Interviewer: A tyrosine, set among phenylalanines and leucines, marks this site on NifW, a nitrogenase-stabilizing protein from cyanobacteria.

The target sequence is: MVGTLSEFQKLTDAEQYFDFFDLAYDPQVVNINRLHILKKFSQSLEEIDTKFVEAAEEQKLSFYREALENSYATLQTSNAIEQKLFKVFHQKPQNIVMLSDIGTDEEDE

The starting 76-residue minibinder is: NLEDDDESIEEILKKLKEAYNNYDEDSEEKFEKLLDKLEEKIENGEKFSEQDYYNYYFYASAFYAKVIRRRARKAQ

Predicted starting complex, target first:
Amino acid sequence: MVGTLSEFQKLTDAEQYFDFFDLAYDPQVVNINRLHILKKFSQSLEEIDTKFVEAAEEQKLSFYREALENSYATLQTSNAIEQKLFKVFHQKPQNIVMLSDIGTDEEDE
Amino acid sequence: NLEDDDESIEEILKKLKEAYNNYDEDSEEKFEKLLDKLEEKIENGEKFSEQDYYNYYFYASAFYAKVIRRRARKAQ
């Protein structure tokens, strides 16, 4: 079992969520499908919080872990936008002030 | 003329940045609408520069992470 809701709410990126819940993942799959995973996860959290308002912290975190695992496990080929984004990021990095650290400036041009 | 359905990709991205930086109770709905507009433009074949795609990805992922954090905080 993992930490607390207070620790969870400090996390800022998909990989951190997987690490927090001790869930195995392929970093490339997460990179390609990041928006889908985060969108589904956020939707699942809203549903959990609505249905289980009075659940104990540990129970809510258990539901959150399952939701994240399901968002990853049920990935489909319908994320054409994210596949375009992945291709762009692997072809030519940009000098842009961004929140994400995965877009390091590896290439010139 | 009161509706602004012809917003450019860059205008929408600027609004995403502002909504992210000024997150409030209405920001989730605002962000979702702006993301829907960008998704629609992509589906319609409008040209996004590499920079536009990167900004879209950045603010969309940052937004979802912020939503997740806020929901976890309220769940306490």
């Amino acid at each position: 079992m993992v930490g607390t809701l207070s620790e969870f709410q400090k996390l800022t990126d998909a990989e951190q969520y997987f690490d927090f819940f001790d869930l195995a993942y392929d970093p490339q799959v997460v990179n390609i499908n990041r928006l889908h995973i985060l969108k589904k996860f956020s939707q699942s959290l809203e549903e959990i919080d609505t249905k289980f308002v009075e659940a104990a912290e540990e129970q809510k975190l258990s539901f959150y872990r399952e939701a994240l695992e399901n968002s990853y496990a049920t990935l489909q080929t319908s994320n054409a936008i994210e596949q375009k984004l992945f291709k762009v990021f692997h072809q030519k990095p940009q000098n842009i002030v961004m929140l994400s650290d995965i877009g390091t400036d590896e290439e010139d041009e | 003329n009161l509706e602004d359905d012809d917003e450019s990709i860059e205008e929408i991205l600027k609004k995403l940045k502002e909504a992210y930086n000024n997150y409030d109770e209405d920001s989730e709905e605002k962000f979702e609408k702006l993301l829907d507009k960008l998704e629609e433009k992509i589906e319609n074949g409008e040209k996004f520069s590499e920079q536009d795609y990167y900004n879209y990805y950045f603010y969309a992922s940052a937004f979802y992470a912020k939503v997740i954090r806020r929901r976890a905080r309220k769940a306490q």

Designer: That is the target's Tyr17, which faces the binder's third helix. All structures and binding outcomes here are computed, with no measured affinities behind them. Each mutant is made from, and compared with, the working design, meaning the best so far.

Interviewer: Would you expect p.Arg69Thr to loosen the binder's hold?

Designer: No, the predicted hold is about the same. In helix 3, arginine lies along target residues Gln9 to Thr12, whereas threonine hydrogen-bonds to the Leu11 backbone. The exchange seems even, and arginine stays.

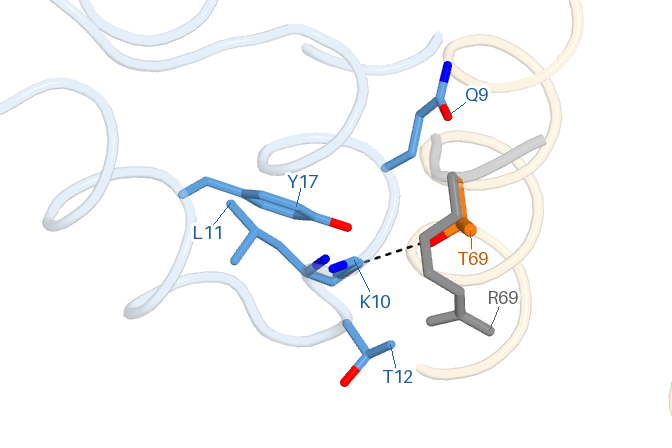
Mutation p.Arg69Thr by target Gln9 to Thr12, with the old side chain gray, the new orange and target residues blue. Only one of the repeated predictions is pictured each time, with dashes for its possible hydrogen bonds; some don't hold up in repeat predictions, and the text doesn't count them.

Interviewer: Could p.Ile68Leu boost affinity?

Designer: No, it is predicted to reduce it, so isoleucine stays. This helix 3 residue nestles among the target's Phe8, Tyr17, Phe41, Ser42 and Leu45. The mutant cannot be placed reliably; since leucine is equally large but differently branched, shape may matter here.

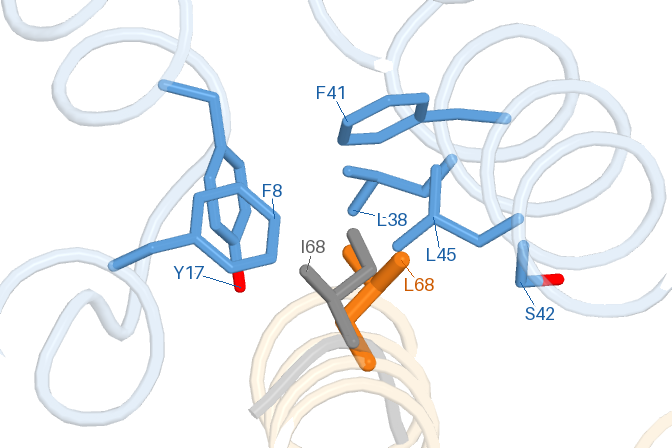
Mutation p.Ile68Leu amid target Phe8, Tyr17, Phe41 and Leu45.

Interviewer: Does p.Tyr57Met leave binding intact?

Designer: Yes, and predicted binding improves, making this the working design. The helix 3 tyrosine hydrogen-bonds to target Arg34 and touches Leu35, Leu85 and Phe89. Methionine keeps only Leu35, but the binder shifts, bringing its Ile42 and Phe48 against target Leu85. A flexible side chain may permit better seating.

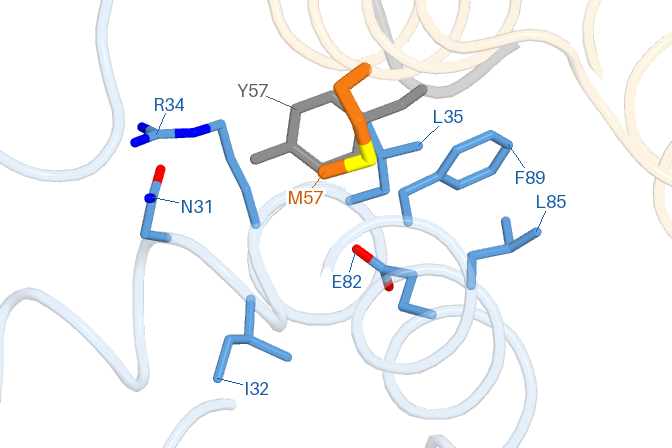
Mutation p.Tyr57Met near target Arg34, Leu35, Leu85 and Phe89.

Interviewer: Is binding impaired by p.Glu43Phe?

Designer: No, it's predicted to be preserved. Glutamate in helix 2 rests against target Ile81, while phenylalanine finds no lasting partner, so its oily ring apparently goes unused. Glutamate remains.

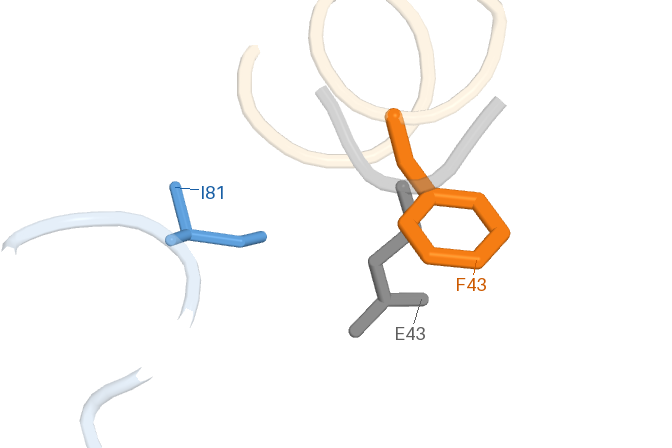
Mutation p.Glu43Phe with target Ile81.

Interviewer: Would p.Ile42Met loosen the hold?

Designer: Yes, the modelled hold loosens, and isoleucine stays. This helix 2 position trades contact with target Leu85 for a backbone hydrogen bond to Lys84. Binder Phe48 also leaves that leucine, and the new bond may not repay the lost packing.

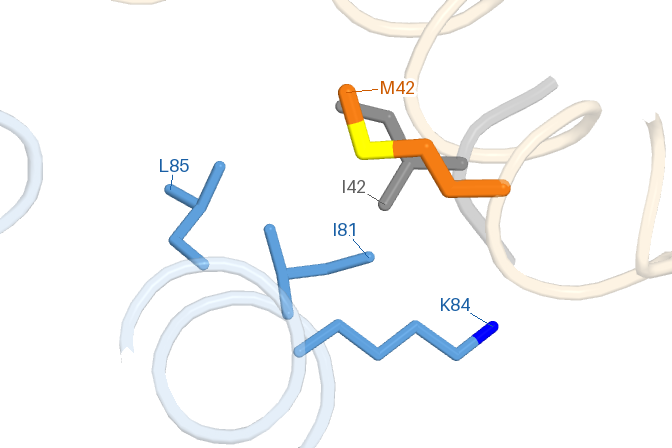
Mutation p.Ile42Met beside target Ile81, Lys84 and Leu85.

Interviewer: Could p.Tyr53Leu strengthen binding?

Designer: No, predicted binding falls, so tyrosine is kept. From helix 3, its ring meets target Leu85 and Phe89, whereas leucine meets Leu85 and Val88. The binder shifts and its Ile42 and Phe48 lose target Leu85, suggesting that the tyrosine helps position its neighbours.

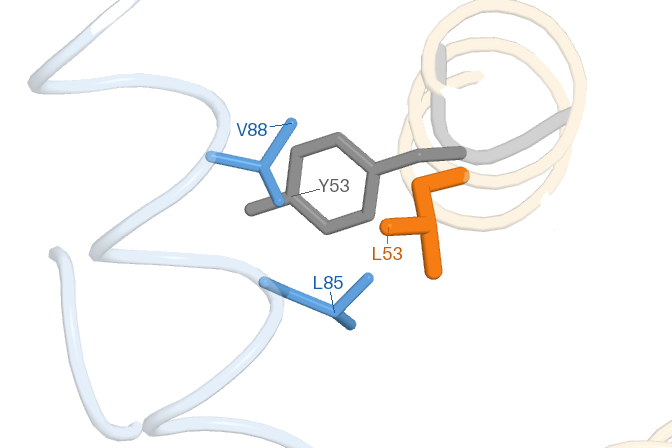
Mutation p.Tyr53Leu by target Leu85 and Val88, with the old binder overlaid on the new pose.

Interviewer: Does p.Ala75Tyr leave binding intact?

Designer: Yes, essentially untouched in the prediction. Alanine at the end of helix 3 only grazes target Leu5, Asp49, Lys60 and Tyr64, and the larger ring settles against nothing. Alanine stays.

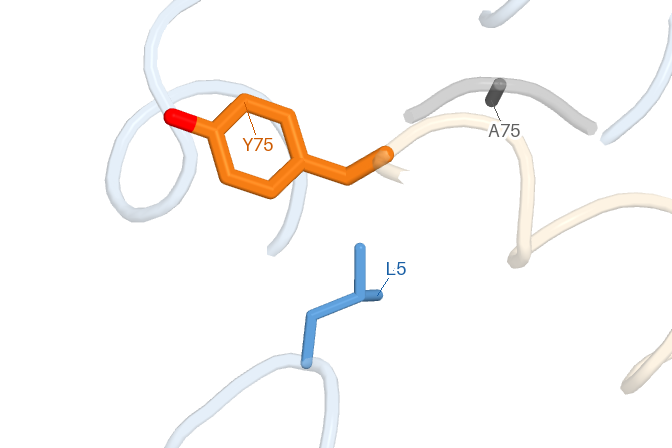
Mutation p.Ala75Tyr near target Leu5, with the old binder overlaid on the new pose.

Interviewer: Is binding impaired by p.Glu39Asp/p.Arg69Asp?

Designer: Yes, computed binding is impaired, and neither is kept. Shortening binder residue 39 in helix 2 loses target Ile81, while binder residue 69 keeps target Gln9 but loses Thr12. Shorter reach or the charge reversal could matter, but neither mutation can be blamed alone.

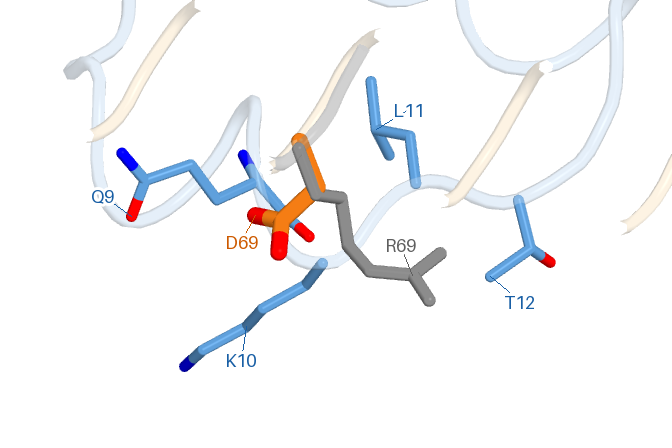
Mutation p.Arg69Asp alongside target Gln9 to Thr12.

Interviewer: Would you expect p.Ala65Leu to loosen the hold?

Designer: No, it tightens the predicted hold and joins the working design. Alanine in helix 3 reaches only target Thr12, while leucine also reaches Asp13, Tyr17 and Leu38. It probably fills spare room and buries more hydrophobic surface.

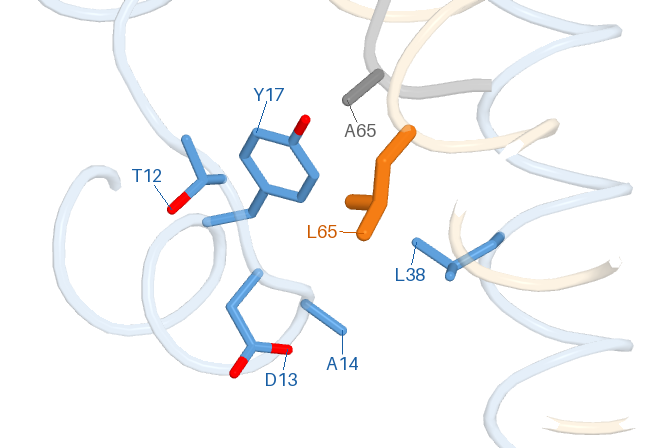
Mutation p.Ala65Leu among target Thr12, Asp13, Tyr17 and Leu38.

Interviewer: Could p.Tyr59His boost affinity?

Designer: No, predicted binding stays level. Neither ring at this helix 3 position engages the target consistently, which may explain the indifference. Tyrosine remains.

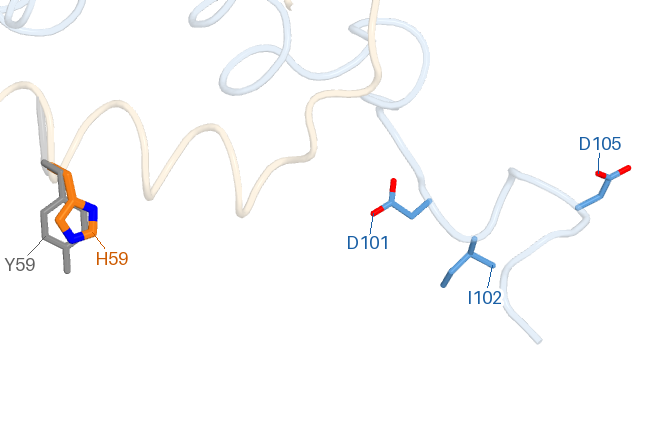
Mutation p.Tyr59His with target Asp101, Ile102 and Asp105.

Interviewer: Does p.Arg71Leu leave binding intact?

Designer: Yes, and modelled binding improves, so it is carried forward. Arginine in helix 3 forms a salt bridge with target Glu46. Leucine gives up that charge pairing, still touches Glu46 and adds target Leu45. Nonpolar packing may be worth more here than a salt bridge competing with water.

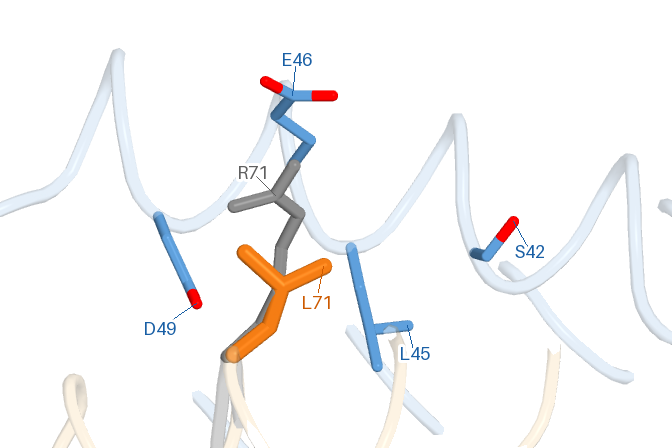
Mutation p.Arg71Leu beside target Leu45 and Glu46.

Interviewer: Is binding impaired by p.Glu50Asp?

Designer: Yes, according to the prediction, so glutamate stays. From helix 3 it lies against target Phe89, whereas aspartate merely brushes Val88. Binder Ile42, Glu43 and Phe48 lose contacts too. With charge unchanged, reach is the likelier cause.

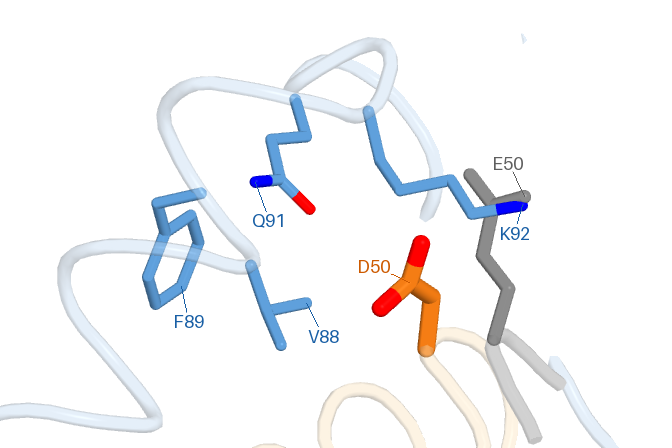
Mutation p.Glu50Asp near target Val88 and Phe89.

Interviewer: Would p.Ala60Gly loosen the hold?

Designer: No, the computed hold is about unchanged. Removing this helix 3 methyl group leaves only a faint touch on target Leu35. Elsewhere, binder Glu39 gains a hydrogen bond to target His36, perhaps compensating. This mutant is not adopted.

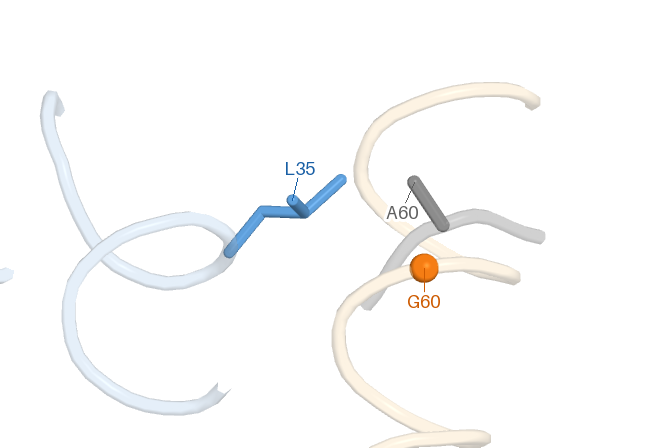
Mutation p.Ala60Gly next to target Leu35.

Interviewer: Could p.Tyr64Met strengthen binding?

Designer: No, it is expected to weaken it, and the binder keeps its helix 3 tyrosine. Both side chains contact target Leu38 and Lys39, but in the mutant, binder Met57 loses target Leu35 and binder Ile68 trades target Leu45 for Leu38. The rigid ring may support the surrounding fit.

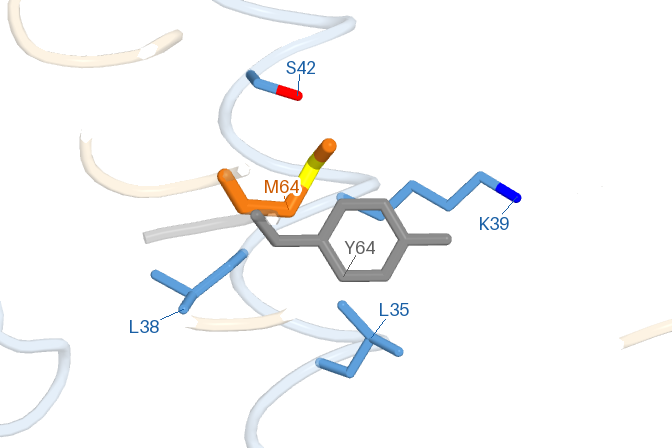
Mutation p.Tyr64Met by target Leu35, Leu38 and Lys39.

Interviewer: Does p.Tyr53Trp leave binding intact?

Designer: No, it impairs predicted binding and is dropped. Tryptophan keeps target Leu85 but exchanges Phe89 for Lys84 and Val88, while binder Ile42, Glu43 and Phe48 lose contacts. With leucine also worse, tyrosine's size and shape seem better suited here.

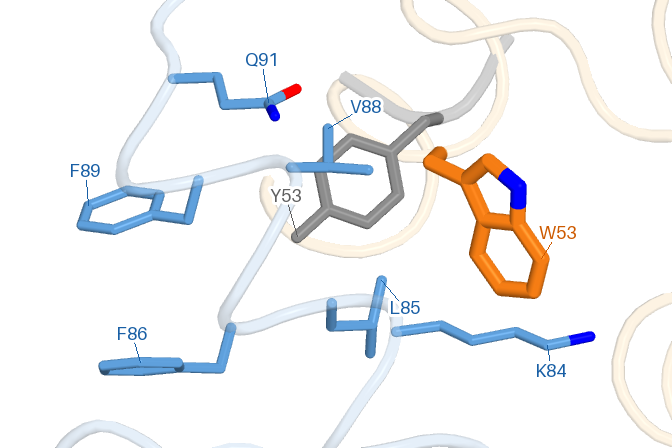
Mutation p.Tyr53Trp among target Lys84, Leu85, Val88 and Phe89.

Interviewer: Is binding impaired by p.Ile42Trp?

Designer: Yes, modelled binding suffers, so isoleucine remains. It contacts target Ile81 and Leu85, whereas tryptophan, in a shifted pose, meets Pro93, Asn95 and Ile96, with a backbone hydrogen bond to Asn95. As with methionine, the new contacts seem a poor substitute.

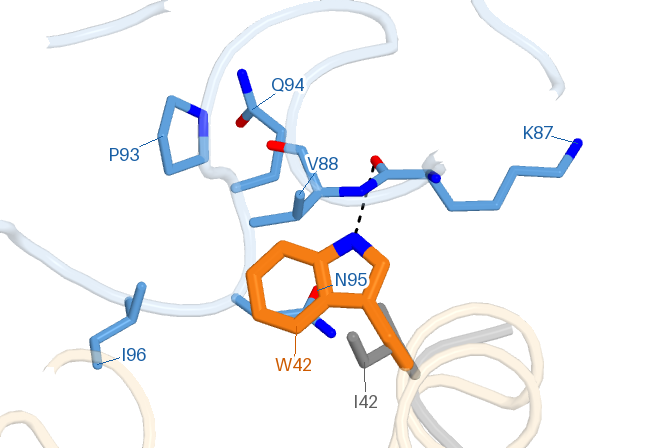
Mutation p.Ile42Trp near target Pro93, Asn95 and Ile96, with the old binder overlaid on the new pose.

Interviewer: Would you expect p.Phe31Ile/p.Ala60Gly to loosen the hold?

Designer: No, the predicted hold tightens, and both enter the working design. Binder residue 31 in helix 2 has no stable target contact before or after, and glycine again only skims target Leu35. The binder shifts: its Tyr64, Ile68 and Arg73 gain target Leu35, Leu38 and Gln9 respectively, while its Ile42, Glu43 and Phe48 lose contacts. Glycine alone is neutral, so p.Phe31Ile seems to contribute, alone or through the pairing, though direct contacts don't explain how.

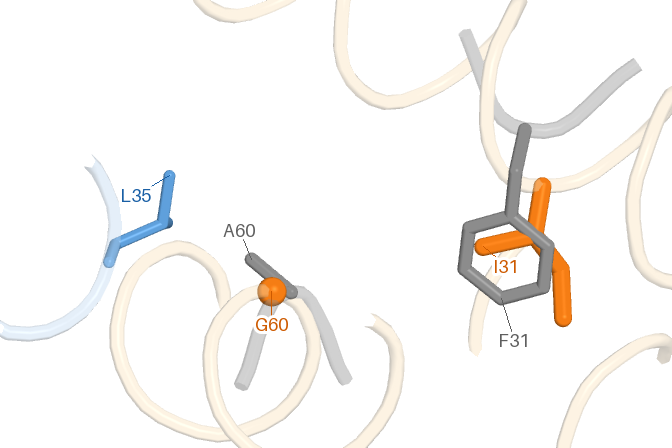
Mutations p.Phe31Ile/p.Ala60Gly with target Leu35.

Interviewer: Could p.Leu71Ser boost affinity?

Designer: No, predicted affinity drops, and leucine stays. It rests against target Glu46, whereas serine only grazes Leu45, Glu46, Asp49 and Tyr64 as the binder moves. Leucine outperforms both arginine and serine, suggesting a preference for nonpolar bulk.

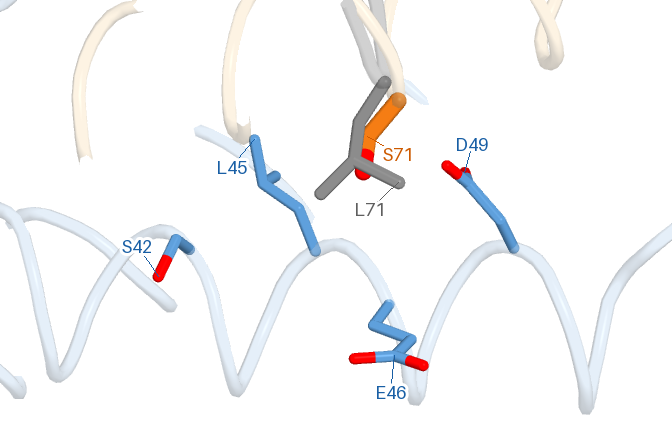
Mutation p.Leu71Ser beside target Leu45, Glu46 and Asp49.

Interviewer: Which design comes out best overall?

Designer: The one carrying p.Phe31Ile/p.Tyr57Met/p.Ala60Gly/p.Ala65Leu/p.Arg71Leu. It is predicted to be far better than the start, with a confidently modelled interface.

Its sequence is: NLEDDDESIEEILKKLKEAYNNYDEDSEEKIEKLLDKLEEKIENGEKFSEQDYYNYMFYGSAFYLKVIRRLARKAQ

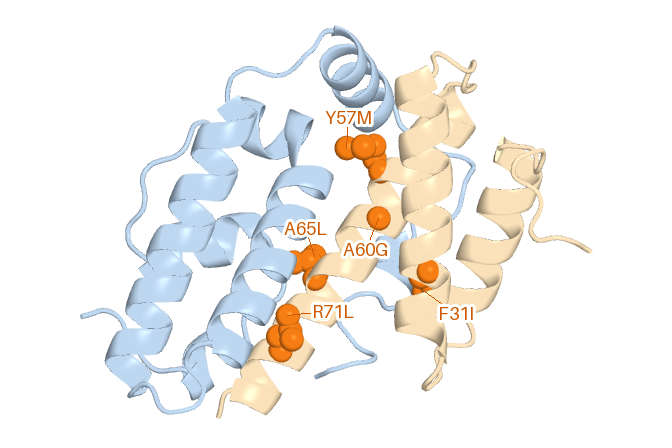
The whole final complex, target pale blue and binder pale orange, with side chains that differ from the start as orange spheres.

Interviewer: What does this target want from a binder?

Designer: The predictions favor an interface carried by helix 3, with binder Ile68 seated among target Phe8, Tyr17, Leu38, Phe41 and Leu45. Around it, they favor nonpolar leucines at binder positions 65 and 71, aromatic tyrosines at 53 and 64, and a flexible methionine at 57 against target Leu35. Binder Ile31 and Gly60 are favored as a pair. In the final model, binder Asp36 and Glu39 also form salt bridges with target Lys39, though no mutant isolates their value.

The predictions argue against changing the branching at binder position 68, resizing Tyr53, removing the ring at 64, shortening Glu50, lengthening or enlarging Ile42, or putting a small polar residue at 71. They favor added hydrophobic bulk where it fits against the target, and give it no reward where it finds no partner.